# Fitting a nanobody to a strand edge and its neighbouring helix

An exposed protein strand poses a double chemical problem: a binder must match its backbone hydrogen bonds while accommodating the oily and charged side chains around it. The target here, a fluoroacetyl-CoA-specific thioesterase-like domain-containing protein from Bacteroidia, presented such a strand beside a helix. All structures and outcomes were computed, not measured, and may be mistaken.

Target sequence: MTTNLLEEGLRLTLEKRVEPEDLASTLETSSVQALSTSSLILIIEKAVANLIGPYLKEDEETVSTAINIKHFKPVGLGHKVRCIVHLKYIENKKLFFDIAIFNENHEELAIGAHSRYIINKNSFDASLK

Starting nanobody: QWQLVESGGGLVQAGGSLRLSCTASGRNSRGLSIGWYRQTAGNEREWVAYIDSRGELLYADSVKGRFTISRDNAKNTVYLQMNSLKPEDTAVYYCAAGYVGLNFIIVSPPLKSWGQGTPVTVSS

This is the structural model for those sequences.
Amino acid sequence: MTTNLLEEGLRLTLEKRVEPEDLASTLETSSVQALSTSSLILIIEKAVANLIGPYLKEDEETVSTAINIKHFKPVGLGHKVRCIVHLKYIENKKLFFDIAIFNENHEELAIGAHSRYIINKNSFDASLK
Amino acid sequence: QWQLVESGGGLVQAGGSLRLSCTASGRNSRGLSIGWYRQTAGNEREWVAYIDSRGELLYADSVKGRFTISRDNAKNTVYLQMNSLKPEDTAVYYCAAGYVGLNFIIVSPPLKSWGQGTPVTVSS
């Protein structure tokens, strides 16, 4: 029988093909035809959401508190990227993740760190009104 | 919070058909994106097919035209219809879940996301 608890060491890999809508030129953040940082952030958040979702309680959700990314190599349209997320550390309701991004040739495209905070979904949504 | 149960595996002659089921239960089990994976002895798991929360579909090249993935939301079940089966389709089939869109594939889901698997044997 395995635990259903959120615990340090959880890992997930998410793969995405770079589409035209992911490019910096399309998003108008630059004229270069490379995967934008904003699109990479979406990939990271989806990977993290899918990593921790199975472990969250019924009334729980997470919100982003920080993200830090360092780019090493660009990637263009049609190529695949793999995002590896790793739950490194849990402090009460704070979750800290290590991020590594690779291309289809196993070359490192980026690394990062991400943190999220566990909230009560209904209370949080109510507070926004 | 969710649990996945695979069923429908068995022994079948080459050229035959089987229908696998992946039933989700538990809290937050609605609207999951479901992927089917298979594993032969001594090899890594291979992604086979995928259906996202909106019903969009994606297939591995090795199964295109032979396998069909579908969803019955009322039963919270995803099906893999396997037709024209070949001996190389012999494997233990697993489903895994997540919340992702069409152009995203969970290549390595966390251990808790796997079901127990359902073995399929295709005899020649």
């Amino acid at each position: 029988m395995t635990t259903n608890l959120l615990e340090e060491g959880l890992r997930l890999t998410l793969e995405k093909r770079v589409e035209p809508e992911d490019l910096a030129s399309t998003l108008e953040t630059s004229s270069v035809q490379a995967l934008s940082t904003s699109s990479l952030i979406l990939i990271i958040e989806k990977a993290v959401a899918n990593l921790i979702g199975p472990y969250l309680k019924e009334d729980e959700e997470t919100v982003s508190t920080a993200i830090n990314i360092k780019h090493f190599k660009p990637v263009g349209l049609g190529h695949k990227v793999r995002c590896i997320v790793h739950l490194k550390y849990i402090e009460n309701k704070k979750l800290f993740f290590d991020i590594a991004i690779f291309n289809e040739n196993h070359e490192e495209l980026a690394i990062g760190a991400h943190s999220r905070y566990i909230i009560n979904k209904n209370s949080f949504d109510a507070s926004l009104k | 919070q969710w649990q996945l149960v695979e069923s429908g595996g068995g022994l079948v002659q080459a050229g035959g058909s089987l229908r696998l089921s992946c039933t989700a239960s538990g809290r937050n089990s609605r609207g999951l994106s479901i992927g089917w994976y298979r594993q032969t002895a001594g090899n890594e798991r291979e992604w086979v097919a995928y259906i996202d929360s909106r019903g969009e579909l994606l297939y591995a090249d090795s199964v295109k035209g032979r396998f069909t993935i579908s969803r019955d939301n009322a039963k919270n079940t995803v099906y893999l219809q396997m037709n024209s089966l070949k001996p190389e389709d012999t494997a233990v089939y697993y489903c895994a879940a997540g919340y992702v869109g069409l152009n995203f594939i969970i290549v390595s889901p966390p251990l808790k996301s796997w079901g127990q698997g359902t073995p399929v044997t295709v005899s020649s």

Numbering runs sequentially along each chain, without an antibody scheme.

Initially, the nanobody's third binding loop, CDR3, paired its backbone with target Thr13 and Glu15. Binder Phe104 lay against target Leu14, Lys16, Ile43 and Lys46, and binder Lys112 against target Tyr55. In CDR1, Arg27 formed a salt bridge with target Glu58.

## Trial 1: Y99R

Predicted affinity after Y99R stood far above that of the starting design, and the edit was kept. Both tyrosine and arginine at this CDR3 position hydrogen-bonded to target Asn50 through the backbone. Elsewhere, binder Ser108 settled against target Thr13. These contacts hardly explained so large a gain, though arginine's positive charge may have helped at longer range.

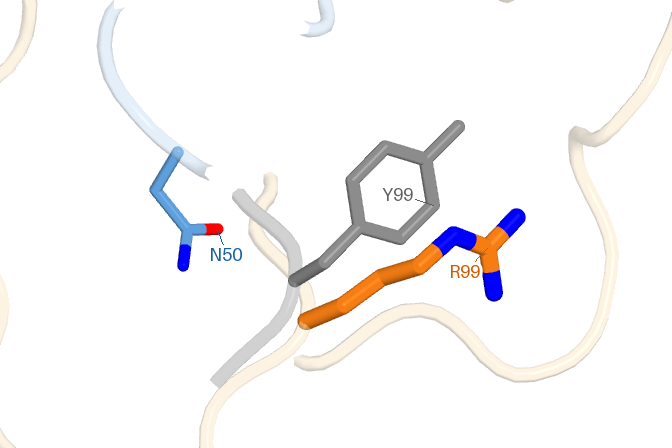
Y99R is shown beside target Asn50, with the old side chain gray, the new one orange and the target blue. Throughout, dashed lines are the polar contacts of just the one model drawn; the text counts only contacts that most of the models share.

## Trial 2: R99L/N103G

Modelled binding deteriorated after R99L/N103G, so neither edit was retained. Binder Leu99 preserved the backbone bond to target Asn50 but lacked a charge. Further along CDR3, Gly103 gave up asparagine's packing against target Glu19 and only grazed the strand. Either loss could have mattered.

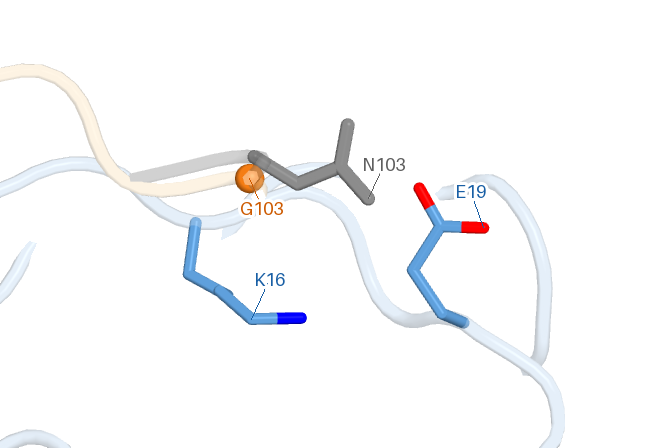
N103G is shown with target Lys16 and Glu19.

## Trial 3: R99Y/V107L

The R99Y/V107L variant looked, in prediction, like a worse binder than the best design so far and was discarded. In CDR3, Leu107 reproduced valine's backbone bond to target Thr13 and its packing against Thr13, Glu15 and Arg82. Undoing the first trial's edit was the likelier cause, and could have masked any effect of leucine.

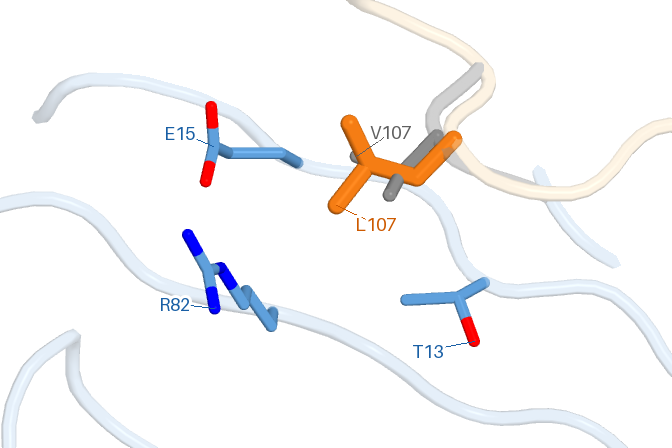
V107L is shown with target Thr13, Glu15 and Arg82.

## Trial 4: E56D

For E56D, the model indicated essentially unaltered binding, and the edit was not adopted. Neither glutamate nor the shorter aspartate at this CDR2 position made lasting contact with the target, consistent with a conservative change outside the interface.

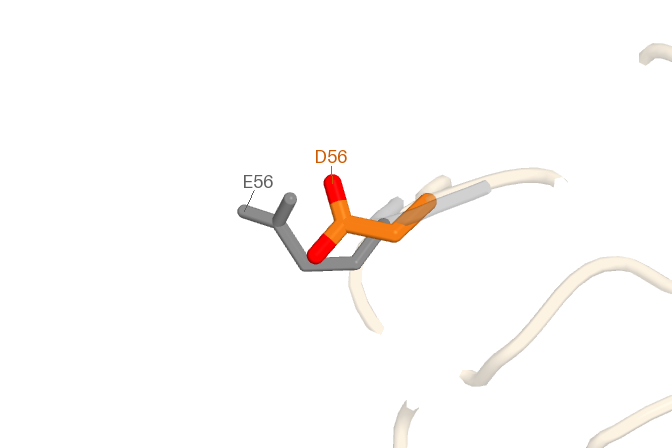
E56D is shown with no target residue near enough to draw.

## Trial 5: R27K/G98N

The R27K/G98N variant was one to drop, with weaker predicted binding. Binder Lys27 remained positive but lost the salt bridge to target Glu58, suggesting that arginine's reach and broad charged tip mattered. In CDR3, Asn98 only brushed target Asn50, as glycine had, although replacing a flexible glycine may have carried its own cost.

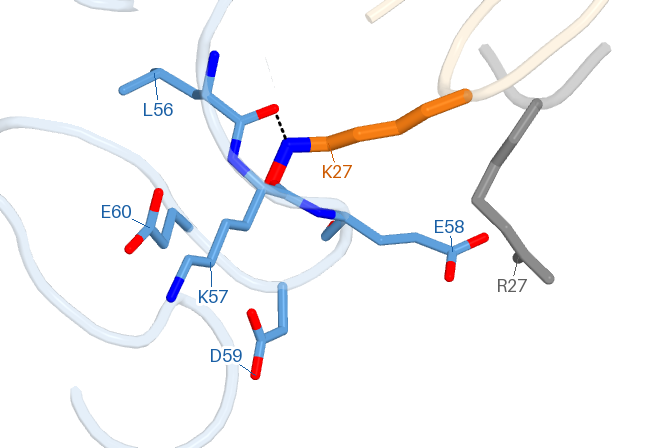
R27K is shown with target Leu56 through Glu60, including Glu58.

## Trial 6: V107L/P109I

Against the best design so far, V107L/P109I was predicted to bind more strongly, and both edits were carried forward. Binder Leu107 again matched valine's contacts, while Ile109 lightly touched target Leu12 as well as the Arg11 that proline had grazed.

Their CDR3 neighbours changed more. Ser108 exchanged packing for additional hydrogen bonds with target Thr13, and Pro110 shifted from target Leu12 to Leu10. Removing proline's ring may have let the loop settle, but neither edit was tested alone.

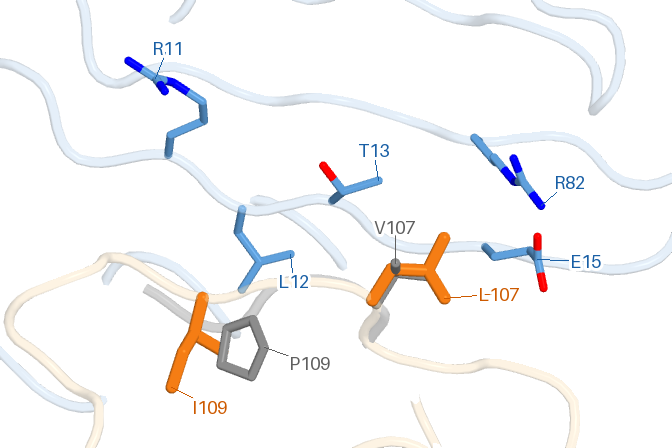
V107L/P109I is shown with target Arg11, Leu12, Thr13, Glu15 and Arg82.

## Trial 7: N103S/F104M

Computed affinity after N103S/F104M stood above that of the best design so far, and the pair was kept. Where binder Asn103 had simply rested against target Glu19, Ser103 also hydrogen-bonded to it, and both packed and paired backbones with target Arg17. Binder Leu102 gained a backbone hydrogen bond to target Lys16 and contact with Glu19.

The binder's flexible Met104 met the same residues as phenylalanine. Longer strand pairing was a plausible reason for the gain, with credit belonging to the edits jointly.

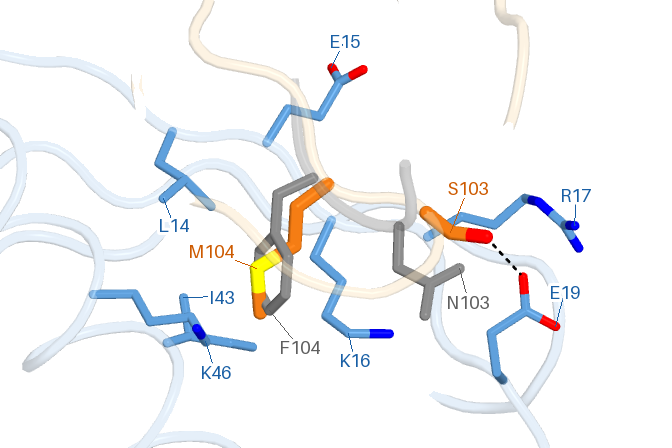
N103S/F104M is shown with target Leu14, Glu15, Lys16, Arg17, Glu19, Ile43 and Lys46.

## Trial 8: M104W/K112S

Predicted binding deteriorated sharply after M104W/K112S, and the pair was rejected. By this stage, binder Lys112 had a salt bridge to target Glu7 and a hydrogen bond to the Leu5 backbone, besides touching Tyr55. Short, neutral serine left only glancing contacts.

Binder Trp104 kept methionine's partners, but its bulk may have disturbed the loop: Leu102 lost its contacts, and Ser103 switched a hydrogen bond from target Glu19 to Lys16.

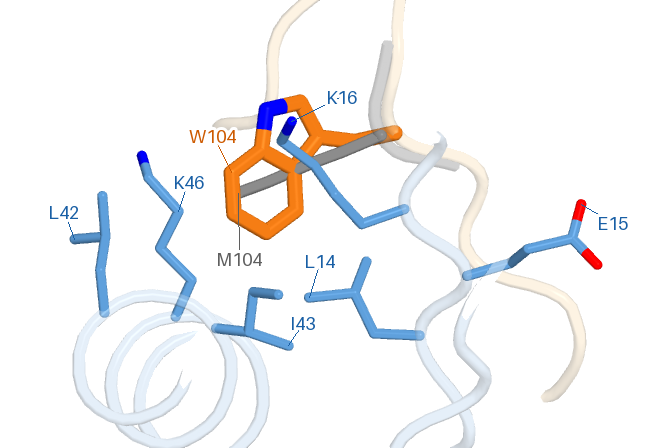
M104W is shown with target Leu14, Glu15, Lys16, Leu42, Ile43 and Lys46.

## Trial 9: R27Y/I106M

The modelled R27Y/I106M variant looked like a worse binder than the best design so far and was set aside. Binder Tyr27 replaced the salt bridge to target Glu58 with a hydrogen bond to its backbone. In CDR3, Met106 still touched target Asn50 but lost the branched isoleucine's hydrophobic contact with Leu12. Binder Leu102 also disengaged, and gains elsewhere, including a backbone bond from binder Gln1 to target Pro54, apparently did not compensate.

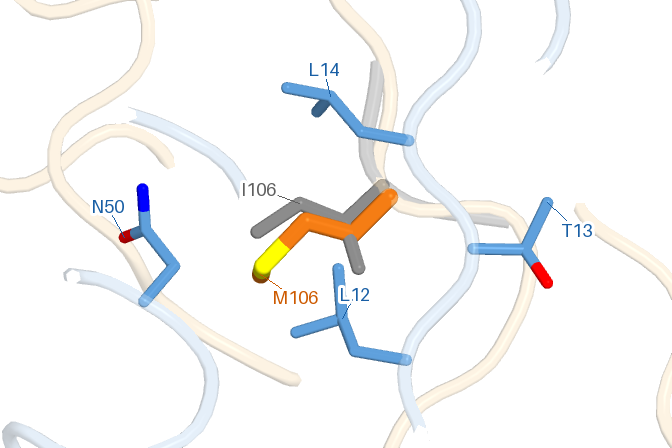
I106M is shown with target Leu12, Thr13, Leu14 and Asn50.

## Trial 10: M104P/S108R

The M104P/S108R variant was dropped, being expected to bind far worse. No reliable bound arrangement emerged, so its contacts were unknown. Proline lacks an amide hydrogen and restricts the backbone, which could have distorted the paired stretch of CDR3. Arginine might also have been too large where binder Ser108 had bonded to target Thr13.

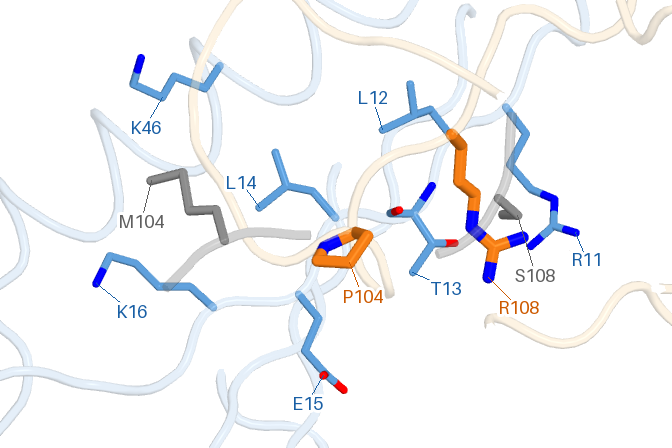
M104P/S108R is laid onto the earlier design's pose, with target Arg11 through Lys16 and Lys46.

## Trial 11: S103D/K112G

Against the best design so far, S103D/K112G had much weaker computed binding and was not kept. Binder Asp103 leaned on target Lys16 but lost serine's bonds to Arg17 and Glu19, perhaps because the acidic Glu19 repelled it. Binder Gly112 made no lasting contact, forfeiting lysine's hold on target Leu5, Glu7 and Tyr55. Contacts thus suffered on both sides of the paired stretch.

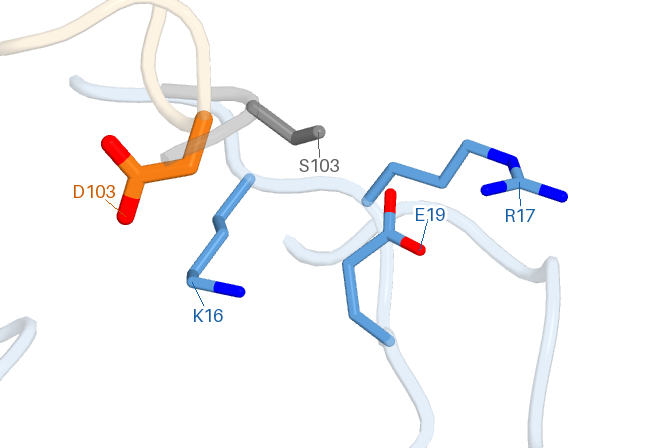
S103D is shown with target Lys16, Arg17 and Glu19.

## Trial 12: R99G

Predicted affinity after R99G stood far below that of the best design so far, so arginine stayed. The backbone bond to target Asn50 survived, yet binder Leu102 lost its contacts and Ser103 its hydrogen bond to target Glu19. Glycine may have loosened the loop. Like the first trial, this single edit showed that a side chain could matter without an evident target partner.

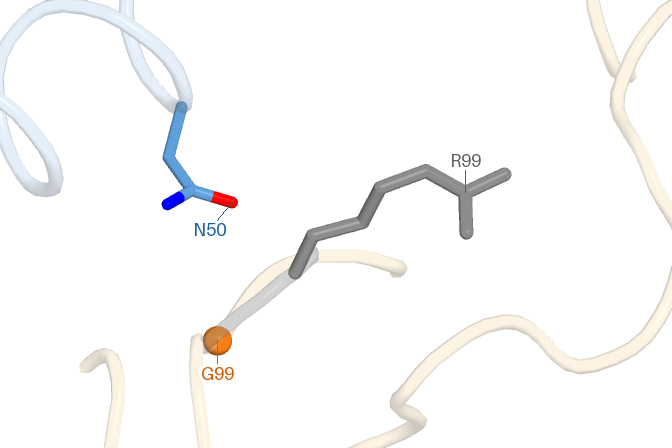
R99G is shown with target Asn50.

## Trial 13: R27N/L107P

Modelled binding deteriorated greatly after R27N/L107P, and both edits were discarded. The variant could not be placed on the target with confidence. On chemical grounds, binder Asn27 could not form a salt bridge with target Glu58, and binder Pro107 probably disrupted backbone pairing at target Thr13.

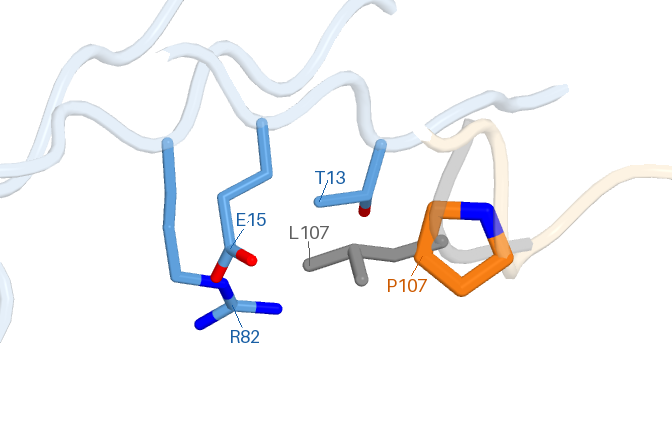
L107P is shown with target Thr13, Glu15 and Arg82.

## Trial 14: G98P/I109P

The G98P/I109P variant looked, by prediction, like a far worse binder than the best design so far and was rejected. Both CDR3 positions only skimmed the target before and after. However, binder Ser103 lost its backbone bond to target Arg17 and binder Leu102 came away, despite new contacts elsewhere. The prolines may have acted by reshaping the loop.

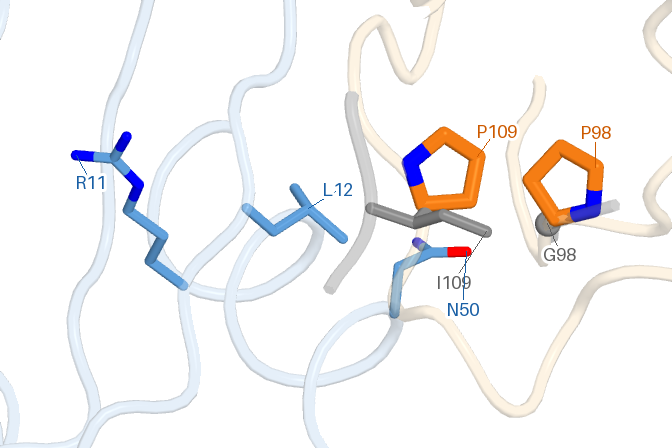
G98P/I109P is shown with target Arg11, Leu12 and Asn50.

## Trial 15: K112Y

For K112Y, the model indicated severely impaired binding, and lysine was retained. Binder Tyr112 lay against target Thr3, Asn4, Leu10 and Tyr55 and still bonded to the Leu5 backbone, but offered Glu7 a hydrogen bond in place of a salt bridge. Binder Pro110 also lost its packing against target Arg11. Broader contact at position 112 apparently could not replace the positive charge.

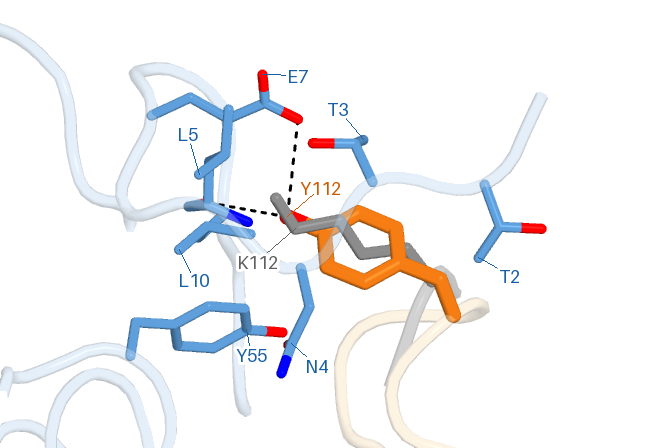
K112Y is shown with target Thr2, Thr3, Asn4, Leu5, Glu7, Leu10 and Tyr55.

## The resulting design and what the target favored

The best design came from trial 7 and carried Y99R/N103S/F104M/V107L/P109I. It was predicted to bind far better than the start, with a confidently modelled interface.

Final nanobody: QWQLVESGGGLVQAGGSLRLSCTASGRNSRGLSIGWYRQTAGNEREWVAYIDSRGELLYADSVKGRFTISRDNAKNTVYLQMNSLKPEDTAVYYCAAGRVGLSMIILSIPLKSWGQGTPVTVSS

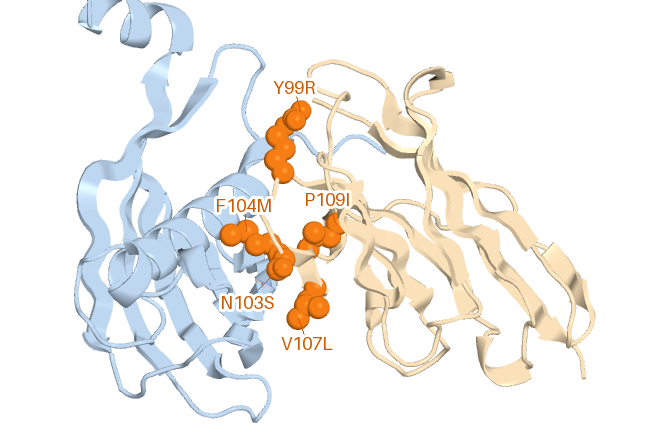
The whole final complex is shown with the target pale blue, the binder pale orange and side chains that differ from the start as orange spheres.

The predictions favored a CDR3 whose backbone paired with target Thr13, Glu15 and Arg17. Along it, they favored small hydrogen-bonding serines at binder positions 103 and 108, and hydrophobic side chains at Met104, Ile106, Leu107 and Pro110, with isoleucine at 109. Most of these preferences rested on paired edits or contacts alone.

Single edits gave firmer support to two positive binder residues: Arg99, whose benefit remained unexplained, and Lys112, opposite target Glu7. Binder Arg27, opposite target Glu58, also appeared worth preserving. The predictions argued against removing these charges and, less conclusively, against aspartate or glycine at 103, tryptophan at 104, methionine at 106 and proline at 98, 104, 107 or 109.